An exposed β-strand beside an alanine-rich helix poses a double problem in recognition: the strand offers backbone hydrogen bonds that demand exact alignment, while the helix offers little more than methyl groups to grip. Such a site, with charged residues at its edges, lies on an aldo/keto reductase from Propionibacteriales, the target of a 64-residue minibinder.

Target sequence: MEYRRLGRLGHESSVLIYGAASLWEVTPDVAEASVTAALDAGVNHIDTAASYGVSEERLGGFMPAIRDRVFLASKTNERDAEAAWASINRSLERLRTDRLDLIQLHEVHNQELLDQVTGPGGALEALVRAREEGMVGEARAELSADEAAAVLDALPHEDYQSVYNEKMPI

Starting binder: KIIVVDFSYNGDKSRVMFELIDDEPLSDEEIIEVIEPFAKAMTKAFDPDDDDDFKPSISYSVID

Here is the predicted structure of the unmutated complex.
């Protein structure tokens, strides 16, 4: 297995990331066998989301045993700050961990969604708060190249730039 | 990019999706090197005694 440094995140990630959408509707035993097999092959990075069916719950079944071996990322589809805050806390509960390494804004595919999440009372405020409170190591938005360009122009302060997706190098 | 790995053993099926960090291009040899240990671990998980007449099958595809 080859490894690469995640730019500003500072993690030495395996070149393959376990896509925990794979765990959408699997049994606990299948989930543990699958993830354990990937970790044994040298994978050290798991990417899940709140919207991936039972994925977070399945991972939570064995997360305490593997937490120190993995970079753990999740995502929220919530677009306002109050709902996104609740979603992050629910993800921590389902995953049975007190910290994510990364939280992302899921599927921000158009300008309307981008304006909503970055505007007043938008989900970005919850991601920044979660980082400030130590609930997450880093925060990003999952953007297309076009939306990423617009986000860089719209952010009001340098302190929030750490929540950007790597699709737009800064 | 996403690498989809389909695993089948004795009628049991599993689909696992891997993401590539930084869109790094992997050769077929590199993909096989990563998938082979994973396939062995999956086979062991479904047949811990290694005493079945069935053989595992594995296939992969790359999606942009």
């Amino acid at each position: 297995m080859e490894y690469r440094r995640l730019g500003r995140l500072g993690h030495e990630s395996s070149v393959l990331i376990y896509g925990a959408a794979s765990l959408w509707e699997v049994t606990p035993d299948v989930a543990e066998a699958s993830v354990t097999a990937a970790l044994d092959a040298g994978v050290n990075h798991i990417d899940t989301a709140a919207s991936y069916g039972v994925s977070e719950e399945r991972l939570g079944g064995f997360m305490p045993a593997i937490r120190d071996r993995v970079f753990l990322a999740s995502k929220t589809n919530e677009r306002d700050a109050e709902a996104a805050w609740a979603s992050i806390n629910r993800s921590l509960e389902r995953l049975r961990t007190d910290r994510l390494d990364l939280i992302q804004l899921h599927e921000v595919h158009n300008q309307e969604l981008l304006d909503q999440v970055t505007g007043p009372g938008g989900a970005l405020e919850a991601l920044v708060r979660a980082r400030e409170e130590g609930m997450v190591g880093e925060a990003r938005a999952e953007l297309s190249a076009d939306e990423a360009a617009a986000v860089l122009d719209a952010l009001p302060h340098e302190d929030y730039q750490s929540v950007y997706n790597e699709k737009m190098p800064i | 990019k996403i690498i989809v790995v389909d695993f089948s053993y004795n009628g049991d099926k599993s689909r696992v999706m891997f993401e590539l960090i930084d869109d790094e291009p992997l050769s077929d040899e590199e993909i096989i090197e990563v998938i082979e240990p994973f396939a062995k671990a999956m086979t062991k998980a479904f047949d811990p005694d290694d005493d079945d007449d069935f053989k595992p099958s594995i296939s992969y595809s790359v999606i942009d």

All structures and outcomes here are computed rather than measured, so even a plausible effect on binding remains a prediction.

At the start, the binder's second strand and the following loop pair with the target backbone at G19, I17 and V15, and its helix lies against the target's helix. The first variant is E19I/A45W. Binder E19 bonds to the backbone of target I17 and sits near the like-charged D47, while helical A45 grazes target A33. With these swaps applied, binding is presumably maintained. I19 keeps the backbone bond and W45 rests on target A33, but removing the charge clash brings no evident gain.

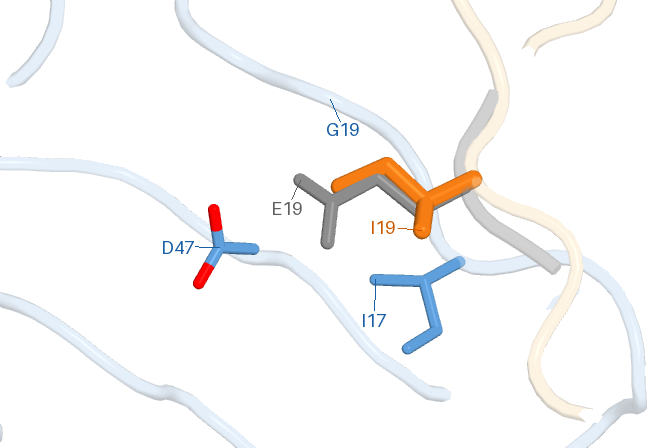
E19I beside target I17, G19 and D47, with the old side chain gray, the new one orange and target residues blue. These views use one predicted model apiece and draw its polar contacts as dashes; the text follows the consensus of the predictions, so the two can differ.

E19F/I21D/M42F changes the same glutamate, the loop isoleucine nestled among target R4, L6, V15 and I17, and a helix methionine touching target S34 and A37. Here the predicted call is that binding is flat. D21 loses the nonpolar contacts and backbone bond but forms a salt bridge with target R4, which may compensate. F19 reaches target G19, and F42 meets target A33 and S34.

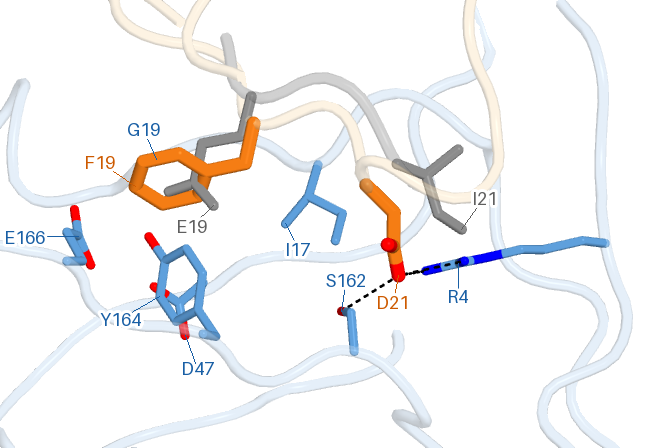
E19F and I21D, with target residues including R4, I17, G19 and D47.

F18V/E19W pairs another swap of E19 with one at its neighbor, whose ring lies among target L16, Y18 and A38. For this variant, predicted affinity declines sharply. No reliable complex emerges. Valine may leave the ring's space unfilled, though the bulky tryptophan could also be responsible.

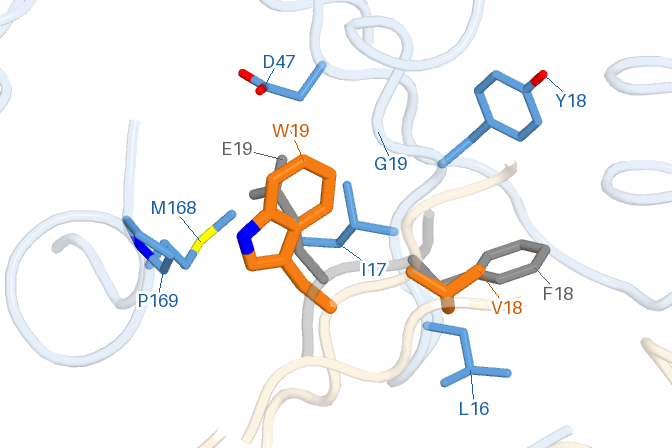
F18V and E19W, with target residues including L16, I17, Y18 and D47.

M17E/I21L alters the loop isoleucine and a strand methionine that touches target A21 and bonds through its backbone to G19 and S22. With both applied, binding is presumably unchanged. E17 loses the A21 contact but retains the bonds, which need no particular side chain. L21 keeps the isoleucine's partners and adds target S13.

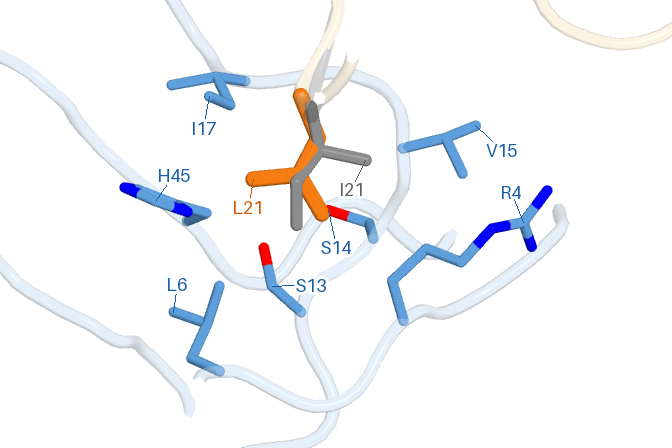
I21L among target R4, L6, S13, V15 and I17.

F18N/L20I/I21L combines that loop swap with changes to the ring against target Y18 and to L20, which only brushes target V15 and L16. The predicted call is that binding is far down, and the binder finds no dependable placement. Since I21L was just tolerated, suspicion falls on the other swaps, especially a polar asparagine in nonpolar surroundings.

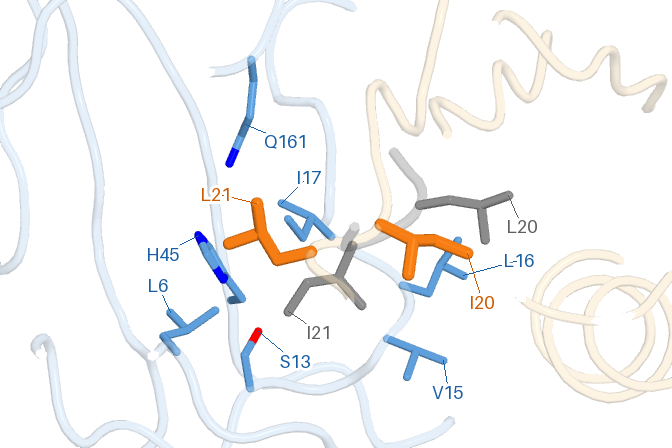
L20I and I21L, with target residues including L6, V15, L16 and I17.

V16I/I21L/E24D adds to the loop swap changes at V16, which touches target Y18, and E24, which pairs with target R4 near the like-charged E2. Predicted affinity holds steady. I16 and L21 keep their partners, and the shorter D24 retains the salt bridge while clearing target E2. These conservative swaps appear to preserve the same chemistry.

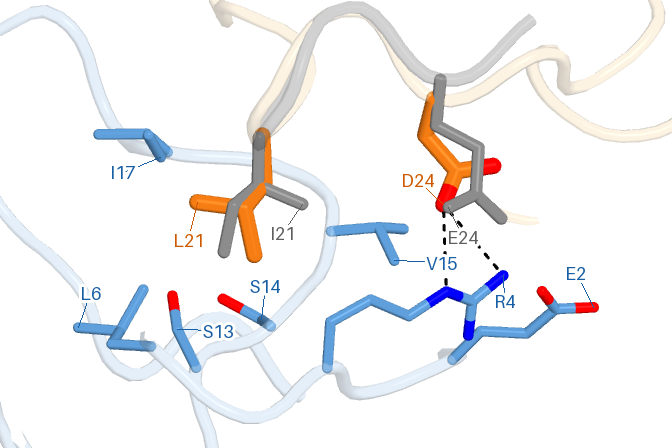
I21L and E24D, with target residues including E2, R4, L6 and V15.

P37Q/F38H turns to the binder's helix, where P37 meets target A41 and F38 covers target A37 and A38. With this pair applied, binding is presumably maintained. Q37 hydrogen-bonds to the backbone of target D40, and H38 to target S34. The new bonds may merely repay the cost of taking polar groups out of water.

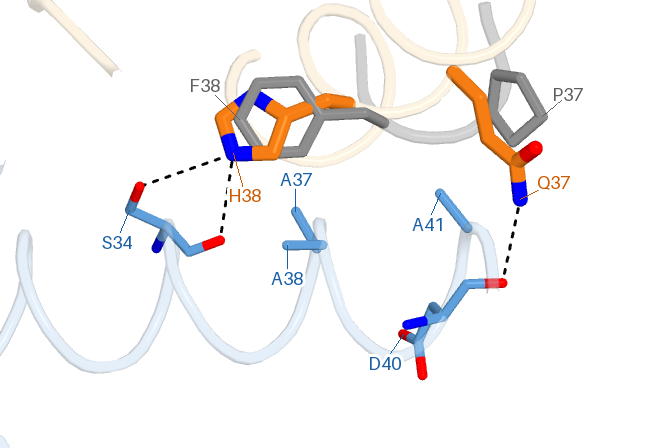
P37Q and F38H facing target S34, A37, A38, D40 and A41.

R15L/E19R replaces a strand arginine that skims target S22 and reverses the charge beside target D47. Here the predicted call is that binding is down. R19 forms a salt bridge with target D47, and L15 remains peripheral. The contacts do not explain the loss, but an added salt bridge evidently guarantees nothing.

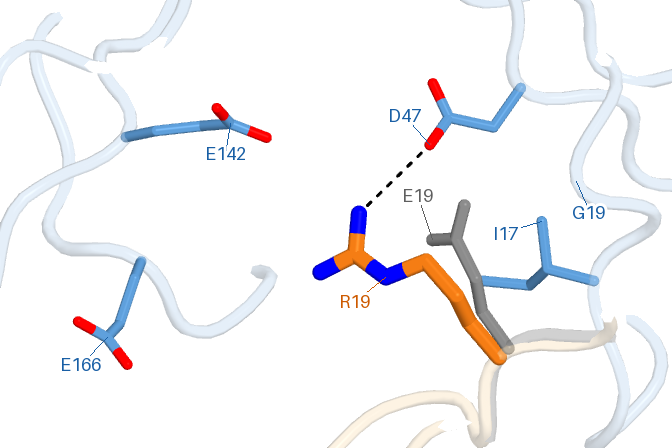
E19R with target I17, G19, D47, E142 and E166.

I21L/A41Q joins the loop swap near target V15 and I17 to one at a helix alanine touching target A37. For this variant, predicted affinity improves, making it the best design so far. L21 adds target S13, Q41 extends to target D40, and binder E24 and I35 gain contacts with target V15 and L16, respectively. Earlier variants containing I21L showed no gain, so the longer reach of Q41 may matter, although it is not tested alone.

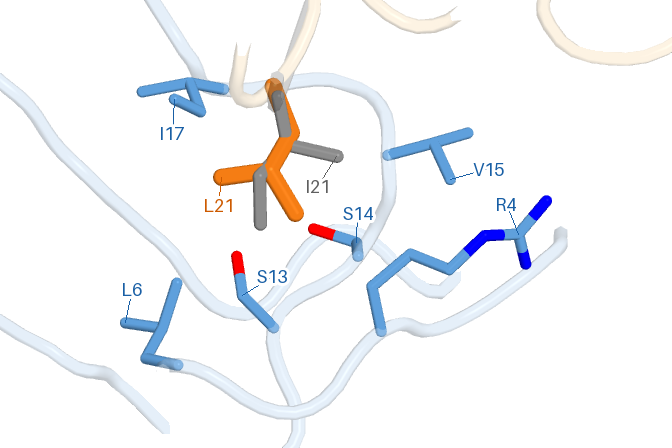
I21L with target R4, L6, S13, S14, V15 and I17.

On this new background, I3E/E19P/L20F changes I3 and L20, both in glancing contact with target L16, and the strand-pairing E19. With these applied, binding is presumably much reduced, and no credible pose is found. Proline lacks the amide hydrogen used in strand pairing, a likely cause, though the other swaps could disturb the binder's own core.

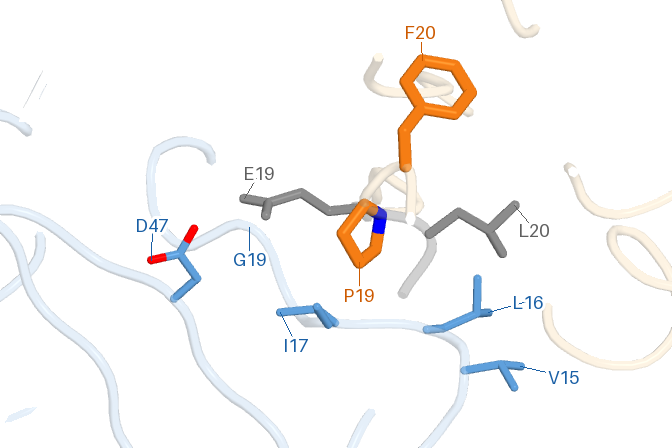
E19P and L20F laid onto the earlier design's pose, beside target V15, L16, I17, G19 and D47.

E24D/M42A shortens both the salt-bridge partner of target R4 and the methionine on target S34 and A37. The predicted call is that binding is flat. D24 keeps the bridge, while A42 scarcely reaches the target, suggesting that the methionine contributes little.

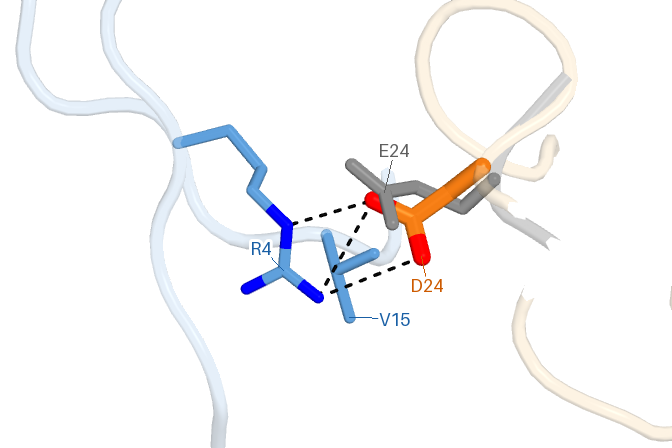
E24D beside target R4 and V15.

F18Y/L20I/V34E alters the ring against target Y18, the marginally contacting L20, and a helix valine on target M1 and L16. Predicted affinity declines steeply, with no trustworthy complex. Burying a hydroxyl or a carboxylate could be costly, but the swaps cannot be separated.

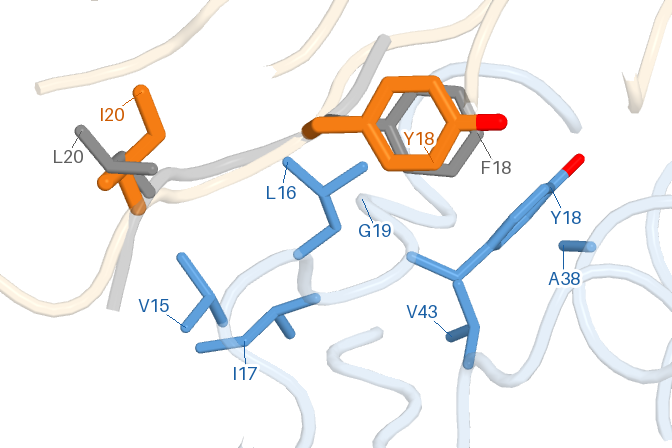
F18Y and L20I, with target residues including L16, Y18, A38 and V43.

F18L/F38E replaces the strand and helix phenylalanines, which both touch target A38. With these swaps applied, binding is presumably greatly reduced. Again the pose is unresolved. Leucine may be a poor substitute for a flat ring, and glutamate is probably ill suited to a surface of alanines.

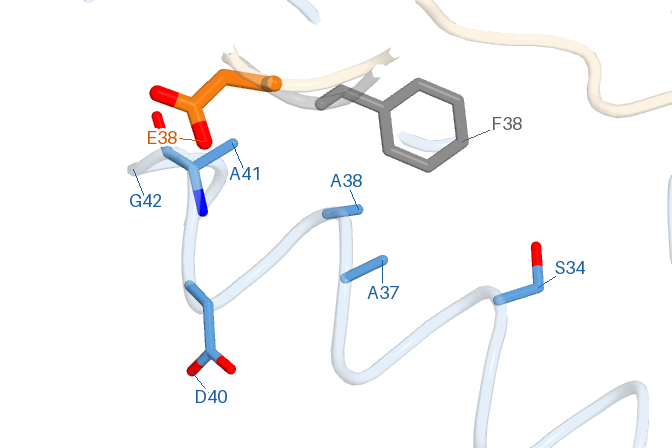
F38E laid onto the earlier design's pose, near target S34, A37, A38 and A41.

E24M/Q41R changes the glutamate paired with target R4 and the glutamine lying on target A37 and D40. Here the predicted call is that binding is flat. M24 still touches target R4 and V15, and R41 keeps the glutamine's contacts while bonding to the backbone of target D40. The salt bridge therefore seems dispensable, unless R41 offsets its loss.

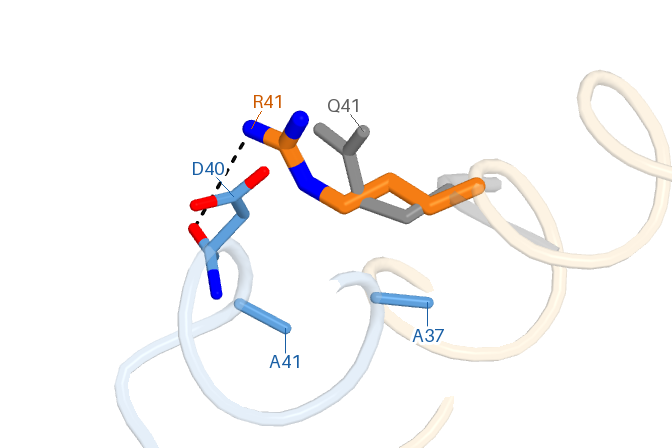
Q41R beside target A37, D40 and A41.

L21S/E24D shrinks the leucine among target R4, L6, S13, V15 and I17, along with the glutamate at target R4. For this variant, predicted affinity declines. S21 bonds to the backbone of target S14 but loses R4, L6 and S13, and D24 has no lasting contact. Because E24D was tolerated before, serine is the likelier cause: it gives up nonpolar bulk without the salt bridge that D21 supplied.

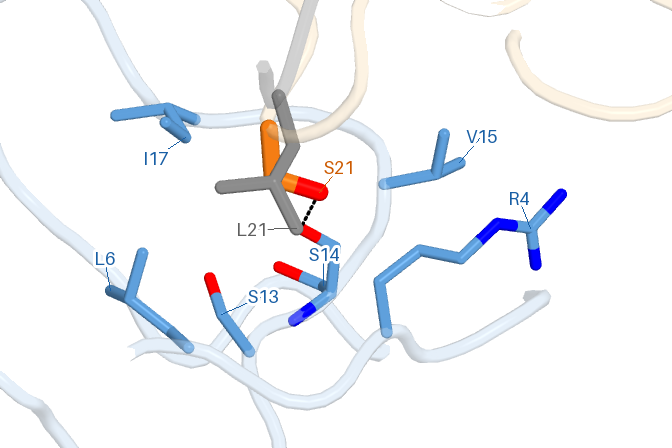
L21S with target R4, L6, S13, S14, V15 and I17.

L26M/A45V changes a loop and a helix residue, neither in steady contact with the target. With both applied, binding is presumably enhanced, and this becomes the best design so far. M26 reaches target V15, V45 meets target A33, and binder Q41 now hydrogen-bonds to target D40. Extra nonpolar contact at the rim may help, although W45 also reached A33 in a variant that gained nothing.

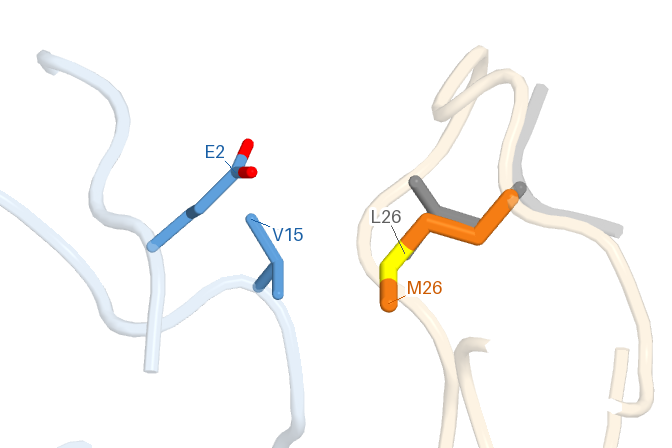
L26M near target E2 and V15.

M26I/P37A/F38Y revisits the new methionine on target V15, together with P37, now only grazing target A41, and the ring over target A37 and A38. The predicted call is that binding is up, and all three swaps are carried forward. I26 shifts to target L16, A37 meets the target's own A37, and Y38 lies on target S34 and A37. Removing proline may regularize the binder's helix, but the credit cannot be divided.

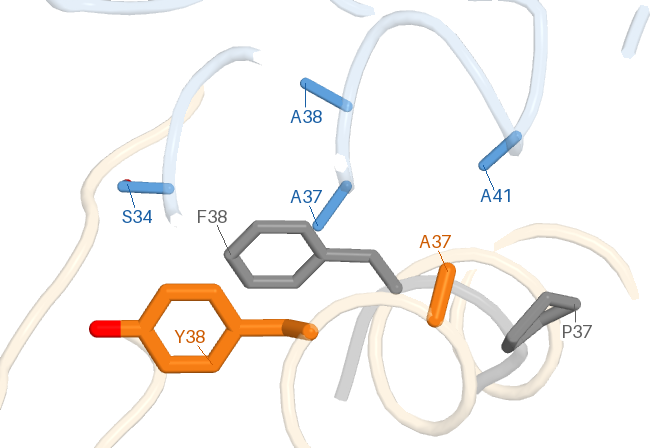
P37A and F38Y facing target S34, A37, A38 and A41.

S14H/M17E/E19Q changes a strand serine with no steady target contact, the methionine on target A21, and the glutamate near target D47. Predicted affinity declines sharply. H14 touches target V30 and hydrogen-bonds to S34, Q19 bonds to target D47, and E17 loses target A21, as it did earlier without apparent harm. Strand pairing survives, and these contacts do not account for so large a drop.

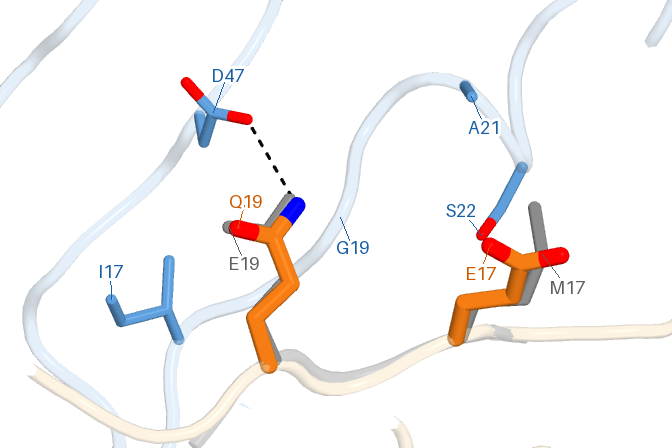
M17E and E19Q with target I17, G19, A21, S22 and D47.

The best design overall is thus the M26I/P37A/F38Y variant, which differs from the start by I21L/L26I/P37A/F38Y/A41Q/A45V. It is predicted to bind far better than the starting binder, with a confidently modelled interface.

Final binder: KIIVVDFSYNGDKSRVMFELLDDEPISDEEIIEVIEAYAKQMTKVFDPDDDDDFKPSISYSVID

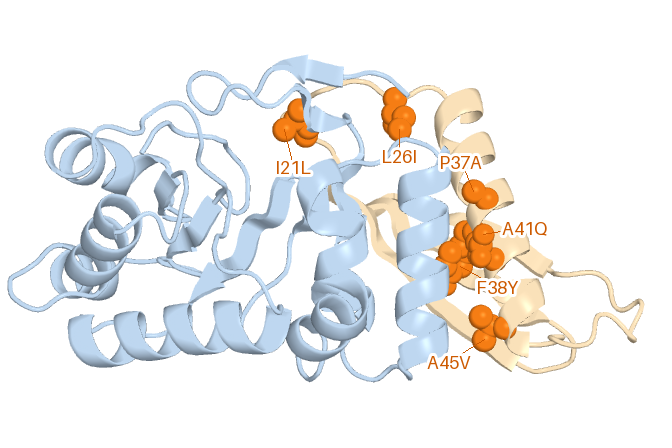
The final complex, with the target pale blue, the binder pale orange and side chains that differ from the start as orange spheres.

For this target, the predictions favor a binder whose positions 17, 19 and 21 pair with the backbone of target G19, I17 and V15. They favor phenylalanine at 18, against target L16, Y18 and A38; every variant replacing it loses its pose, although each carries other swaps too. Position 21 suits leucine or isoleucine, positions 26 and 34 nonpolar side chains near target L16, and position 38 a ring over the target helix. Alanine at 37, glutamine at 41 and valine at 45 accompany predicted gains, while 24 and 42 are permissive.

The predictions weigh against proline in the pairing strand, serine at 21 and, less certainly, glutamate at 34 or 38 and swaps at 20. They give no sign that relieving the charge clash at target D47 pays, and generally favor intact strand pairing and close nonpolar fit over added polar bonds.